Biochemist: The target is peptide deformylase from Candidatus Cloacimonadota: MIQKIRLFGDEVLRKIAEPISPDNPKTKQVVQDLLDTLAVNEEFALAAPQIGHSYRIFIINPIWIEDEDRRTPMVFINPELLEYEGEQFMLEGCLSIPEIYEKVKRAQIVKFRSQDLNGKWKNYTVRELFARAAQHENDHLDGILFVDRISTIRRKLLHGKLKKMASTTKNGVNVG

The starting design is a 64-residue minibinder: MKEKPVLPNNGRILRRIYRYYKKVGGDKEELFDYLRENYEVSEEELEQVFRQMKSLKEFMEELQ

The predicted pose of the binder on its target:
């Protein structure tokens, strides 16, 4: 089911997400919600906390980028980032922090493992875009947002905008 | 006003850039011209976007 994207200021985005068994019926529900929500928002990747599920799950679905409707969703359950090599410095954005884009330094190459939907541990070595995506989505599982990783100068410039966004989110409706 | 090439978290922009990258057969200079014309991008960022598109294509081929 398509879910609401949780916006900056929502407490769920700051929680440490819980591990969850791939065998748990909830896991299938969360993954389906992620896939449905990702497709409607035309996004490359999405983490479960961004749709209000505080579980250690994120997805990357690159196949929808093709003209052919062949989906091969990459589901990552209980991911563990193990090794980091090199660096890259590119703009990032996030559905949970609309209209804000900042350069973020990430490792250029990441080795990690995670469980698939059958509960099997798989090992990955990813680079460039996928390395950035894995680091960005894994941060969500630790309650870390990309605006936490920008320079102090950039953070100061954004402070008022982020504070206003958080206030709007917590109130639901501005009654000011 | 030109959009910024935001990766990985703006799938719409990623899709448009990747489609063009494939259309020109992975040609670096064609991609750079397209990015300069259509996006708010620095010269430093052009190389990074190219590497991102190349990496995405390689990974997508592994999934095939």
């Amino acid at each position: 089911m398509i879910q609401k994207i949780r916006l900056f200021g929502d407490e769920v985005l700051r929680k440490i997400a819980e591990p969850i068994s791939p065998d748990n019926p909830k896991t299938k529900q969360v993954v389906q919600d992620l896939l449905d929500t990702l497709a409607v928002n035309e996004e490359f990747a999405l983490a479960a906390p961004q749709i209000g599920h505080s579980y250690r799950i994120f997805i990357i679905n690159p196949i929808w980028i093709e003209d052919e409707d062949r989906r091969t969703p990459m589901v990552f359950i209980n991911p563990e980032l193990l090794e980091y090599e090199g660096e890259q410095f590119m703009l990032e954005g996030c559905l949970s922090i609309p209209e804000i884009y900042e350069k973020v330094k990430r490792a250029q190459i990441v080795k990690f493992r995670s469980q698939d939907l059958n509960g099997k541990w798989k090992n990955y070595t990813v680079r460039e875009l996928f390395a950035r995506a894995a680091q960005h989505e894994n941060d969500h599982l630790d309650g870390i947002l990309f605006v936490d990783r920008i320079s102090t100068i950039r953070r100061k410039l954004l402070h008022g905008k982020l504070k206003k966004m958080a206030s709007t989110t917590k109130n639901g409706v501005n009654v000011g | 006003m030109k959009e910024k090439p935001v990766l990985p978290n703006n799938g719409r922009i990623l899709r448009r850039i990747y489609r063009y990258y494939k259309k020109v057969g992975g040609d670096k200079e064609e991609l750079f011209d397209y990015l300069r014309e259509n996006y708010e991008v620095s010269e430093e960022e052009l190389e990074q976007v190219f590497r991102q598109m190349k990496s995405l294509k390689e990974f997508m081929e592994e999934l095939q």

How does it sit?

Structural biologist: Every structure and binding outcome here is a prediction, not a measurement. The binder's opening loop lies along target L91 to G93. Helix 1 rests on target F44 and I65, with salt bridges to nearby acids, while helix 3 covers target E128, L129 and F130.

Biochemist: What does N10Q/F59Q do?

Structural biologist: It ranks better and becomes the current lead. The longer Q10 hydrogen-bonds to target E43 and Y101, which asparagine only brushed. Q59 gives up packing on target M74 but keeps F130 and hydrogen-bonds to the R127 backbone. Either mutation could be responsible.

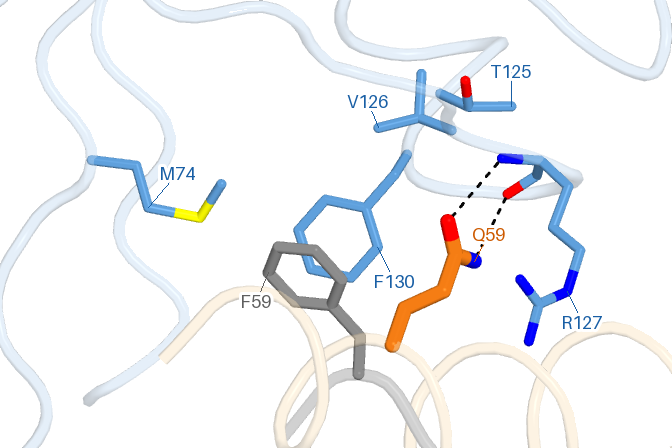
F59Q near target M74, R127 and F130, with the old side chain gray, the new one orange and target residues blue. Dashes in these pictures mark polar contacts in a single prediction; the text goes by what most predictions agree on, which may be fewer bonds.

Biochemist: And R15K/Y18F, in helix 1?

Structural biologist: Predicted binding is essentially unchanged, so the lead stays. Position 15 loses its salt bridge to target D67, and 18 its hydrogen bond to E66. New packing on target I63 and W64 may compensate.

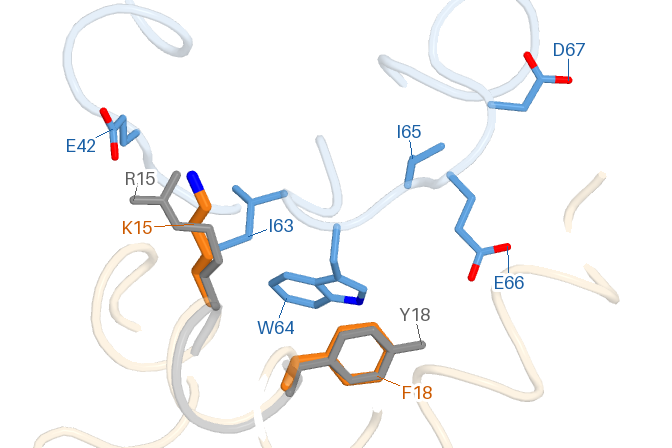
R15K/Y18F beside target I63, W64, E66 and D67.

Biochemist: How about R12F/R19K?

Structural biologist: Predicted affinity decreases. Position 12 only grazes target E42 either way, and K19 keeps the salt bridge to target D67, so the contacts offer no clear explanation.

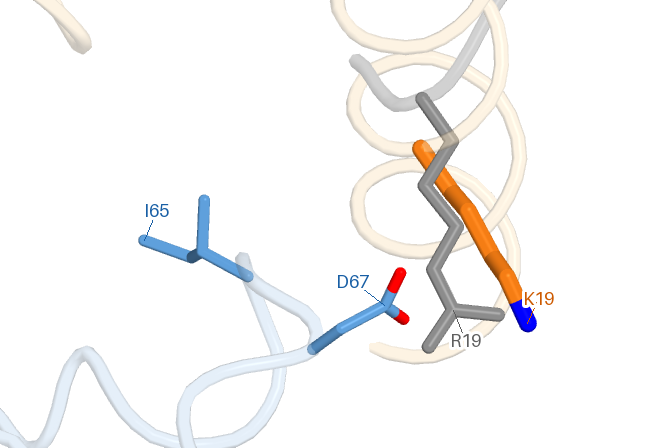
R19K near target I65 and D67.

Biochemist: What comes of P8L/Q10N/E40Q?

Structural biologist: It ranks about level with the lead and is not kept. Position 8 moves from target F44 to Y101, N10 keeps the hydrogen bond to Y101 but loses the one to E43, and position 40 has no lasting contact.

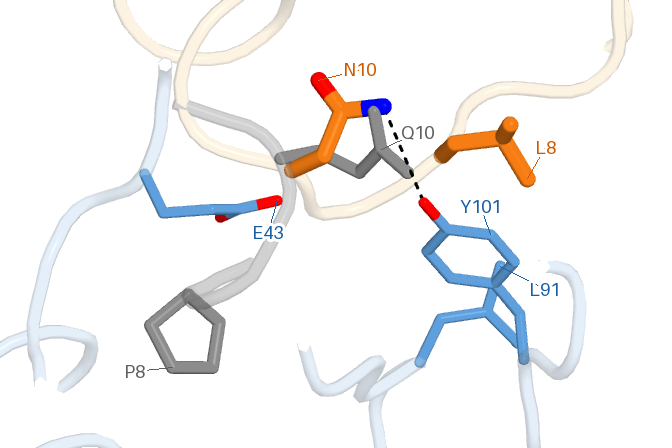
P8L/Q10N near target E43, L91 and Y101, with the old binder laid onto the new pose.

Biochemist: What about R15F?

Structural biologist: That design ranks worse. Phenylalanine packs on target E42, I63 and W64 but cannot pair with D67. Binder E45 and R51 also lose salt bridges, so the cost may be spread out.

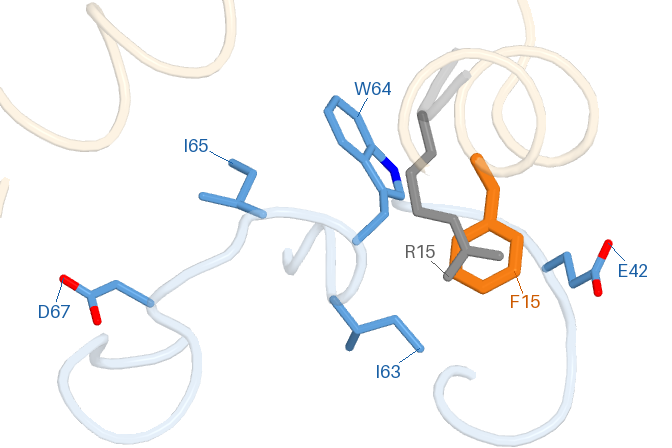
R15F among target E42, I63, W64 and D67.

Biochemist: And R15K/Y18E/R19K?

Structural biologist: Predicted binding is reduced. The pose shifts, both salt bridges to target D67 disappear, and position 18 leaves target I65 and E66. A glutamate plausibly suits this acidic, partly greasy surface poorly, though it is not tested alone.

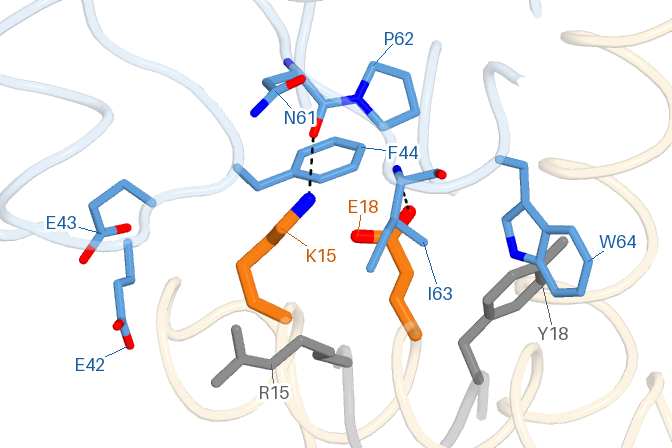
R15K/Y18E near target E43, F44, N61 and I63.

Biochemist: How does G11P/F32Y/F50L fare?

Structural biologist: Far worse in the ranking. Proline has no backbone NH, and position 11 loses its hydrogen bond to target E43. The binder shifts, taking L14 off target F44 and L129. Positions 32 and 50 make no stable target contact but could affect the fold.

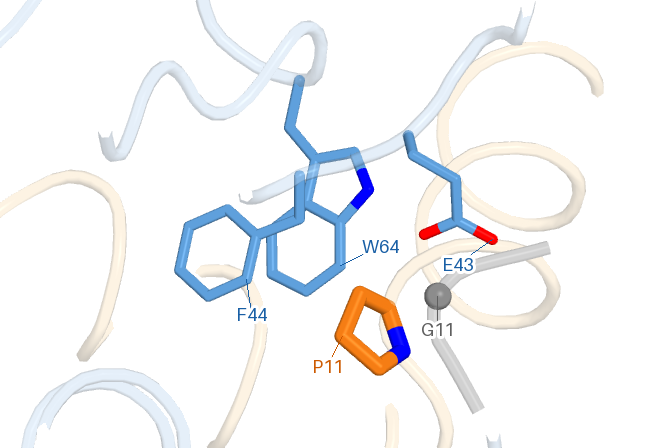
G11P near target E43, F44 and W64, with the old binder laid onto the new pose.

Biochemist: What does E40Q do alone?

Structural biologist: Predicted affinity decreases. Neither side chain holds on to the target. Binder L14 leaves target F44 and binder E45 loses target K103, but why is unclear.

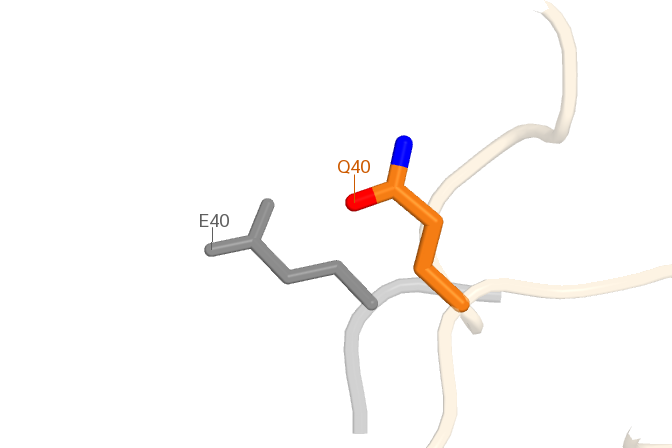
E40Q, with no target residue close enough to draw.

Biochemist: And N9Y/L56I/M60K?

Structural biologist: Predicted binding is greatly reduced. Y9 finds new packing but loses asparagine's hydrogen bond to the target C94 backbone. I56 keeps only target L129, and K60 abandons P62, E66 and F130. Uncovering the hydrophobic F130 may be part of the cost.

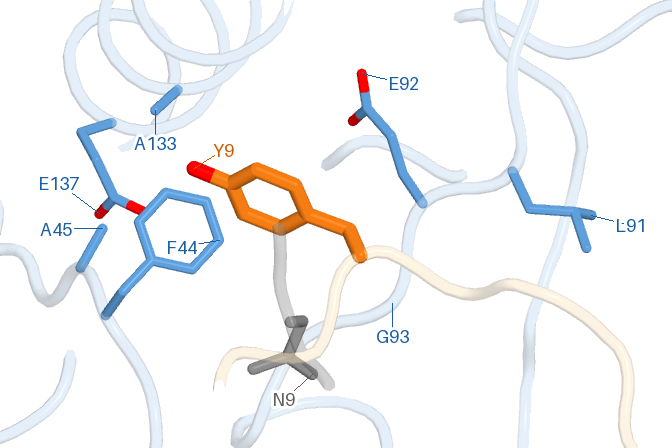
N9Y among target F44, L91, E92 and G93.

Biochemist: What happens with Q10M/R15D?

Structural biologist: It ranks worse. M10 packs on target Y101 without glutamine's hydrogen bonds. D15 loses the salt bridge to target D67 and brings a negative charge toward an acidic region, where repulsion is likely.

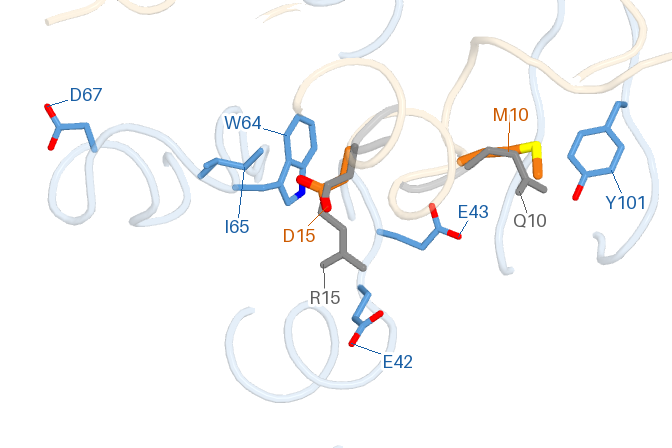
Q10M/R15D near target E43, W64, D67 and Y101.

Biochemist: How about Q48W, in helix 3?

Structural biologist: Predicted affinity is about the same, and the lead stands. Tryptophan still packs on target M90 but drops a hydrogen bond to the F89 backbone, apparently an even exchange.

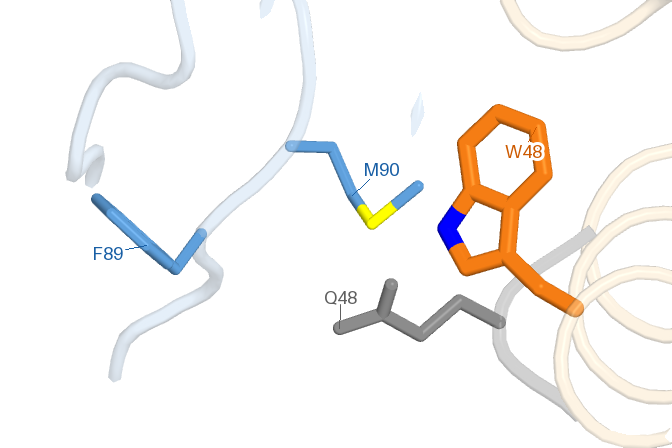
Q48W beside target F89 and M90.

Biochemist: And Q10N/Q48W/M60I?

Structural biologist: Predicted binding is improved, making this the current lead. In a shifted pose, W48 hydrogen-bonds to target Q88 and packs on M90 and L129. Binder I60 keeps target P62 and F130 and trades E66 for the nonpolar I65, while N10 loses its hydrogen bonds. Q48W alone was neutral, so the gain seems to need the other mutations.

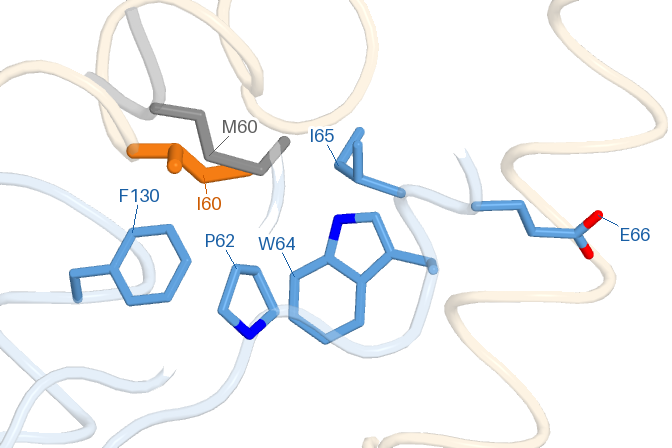
M60I near target P62, I65, E66 and F130.

Biochemist: What does Y18F do here?

Structural biologist: It ranks worse. Position 18 slides from target W64 and I65 to I63, and binder V6 and P8 leave target Y101. The hydroxyl may help set this pose, although it has no hydrogen bond to the target in this lead.

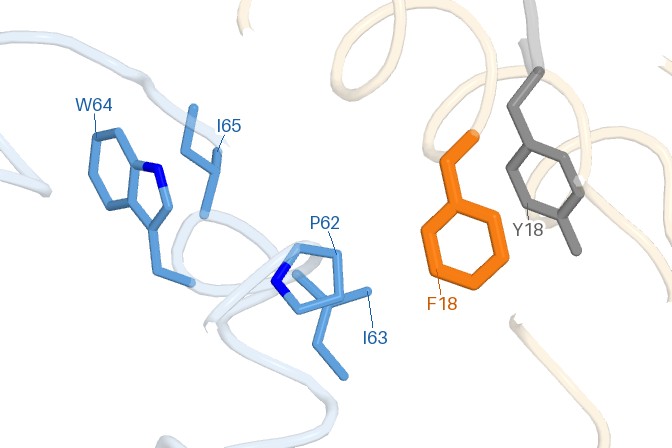
Y18F beside target I63, W64 and I65.

Biochemist: And R19K/L56N/I60L?

Structural biologist: Predicted affinity decreases sharply. Position 19 remains peripheral, but both N56 and L60 lose target F130. That again suggests the ring needs well-fitted hydrophobic cover.

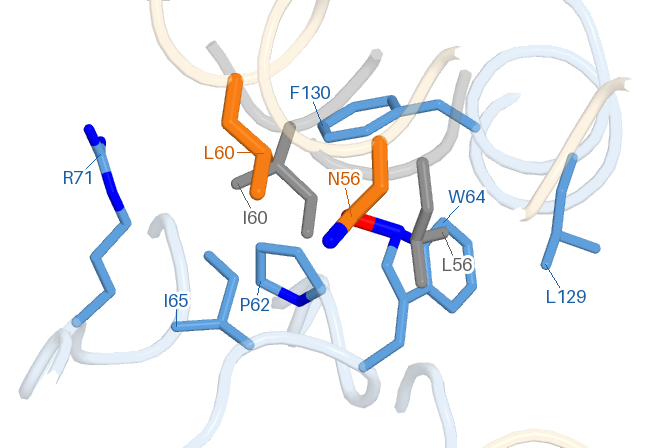
L56N/I60L near target P62, W64, I65 and F130.

Biochemist: What about G11W/S42E/Q52L?

Structural biologist: This ranks far worse. W11 packs against target E43, F44, W64 and L129, but the pose moves, perhaps to accommodate its bulk. L52 loses the hydrogen bonds to target E128 and the L129 backbone, and binder E42 has no lasting partner.

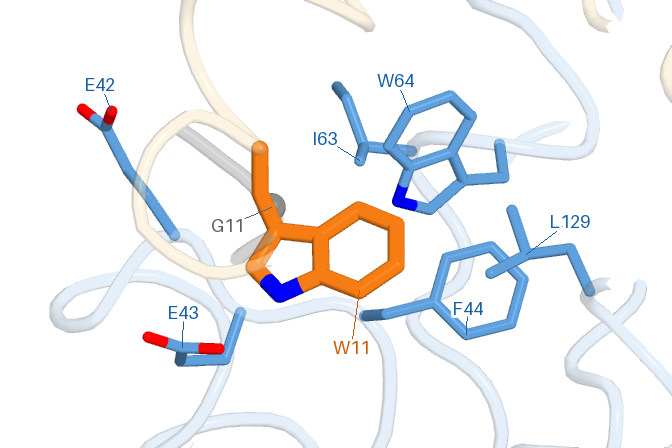
G11W among target E43, F44, W64 and L129.

Biochemist: How does P8L do by itself?

Structural biologist: Predicted affinity increases, and it becomes the current lead. Proline lay on target Y101, whereas leucine reaches in among F44, E92, R132, A133 and H136. Leucine also has a backbone NH, which may enable its new backbone hydrogen bond with target G93. It stayed on Y101 in the earlier combination, so context seems to matter.

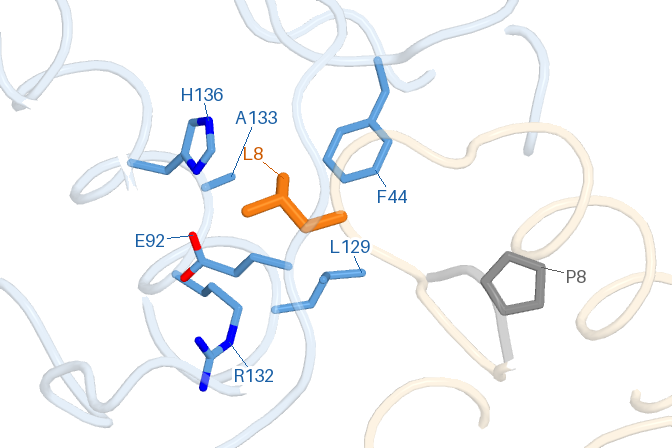
P8L among target F44, E92, R132, A133 and H136, with the old binder laid onto the new pose.

Biochemist: And Q52H?

Structural biologist: Predicted binding is reduced. Histidine hydrogen-bonds to target Q88 instead of E128 and the L129 backbone, and binder L8 loses target F44. The ring apparently cannot reproduce glutamine's geometry.

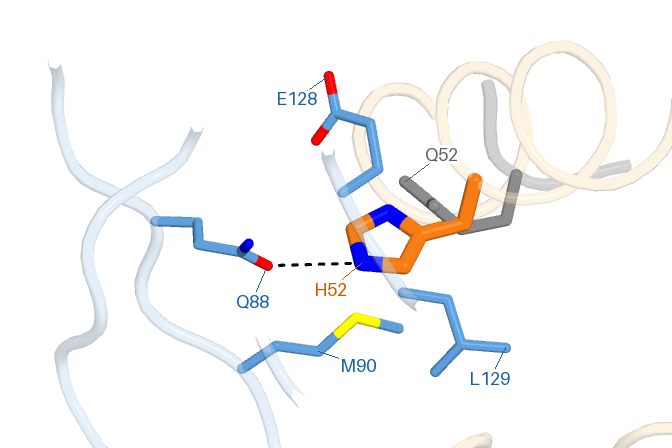
Q52H near target Q88, M90, E128 and L129.

Biochemist: What about L8Y?

Structural biologist: The design ranks worse. Tyrosine lies along target L91 to G93 and Y101, leaving leucine's pocket and losing the backbone hydrogen bond. It is probably too bulky to fit.

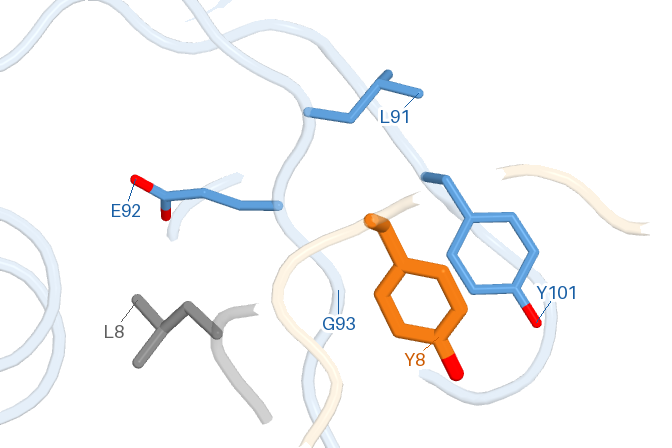
L8Y near target L91, E92, G93 and Y101, with the old binder laid onto the new pose.

Biochemist: And Q52M?

Structural biologist: Predicted affinity decreases. Methionine packs on target E128 and L129 without hydrogen-bonding to either, and binder L8 again loses target F44. Every replacement at 52 loses those bonds, suggesting they anchor the helix.

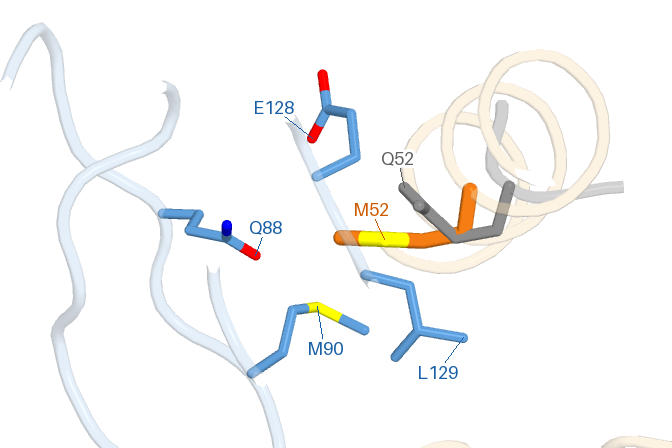
Q52M near target Q88, M90, E128 and L129.

Biochemist: Which design is best overall?

Structural biologist: The one carrying P8L/Q48W/F59Q/M60I, with position 10 back to asparagine. It ranks far better than the start, and its predicted interface is confident: MKEKPVLLNNGRILRRIYRYYKKVGGDKEELFDYLRENYEVSEEELEWVFRQMKSLKEQIEELQ

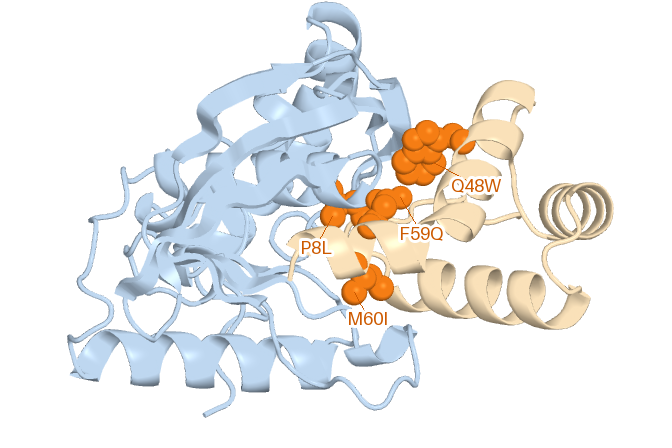
The final complex, with the target pale blue, the binder pale orange and side chains that differ from the start as orange spheres.

Biochemist: So what does this target want from a binder?

Structural biologist: The predictions favor leucine at binder position 8, tucked between target F44, A133 and H136. Binder N9 and G11 hydrogen-bond to target G93 and E43. In helix 1, they favor L14 and Y18 against target I65, and a positive residue at 15 near the target's acids.

In helix 3, they favor glutamine at 52, hydrogen-bonding to target E128 and the L129 backbone, and hydrophobic L56 and I60 over target F130. Binder W48 on target M90 and Q59 along target R127 to F130 also fit, though each gained only in combination.

They disfavor aromatics at 8 and 15, and histidine or methionine at 52. On the weaker evidence of combined mutations, they also disfavor proline or bulk at 11, acids at 15 or 18, and polar side chains at 56 or 60.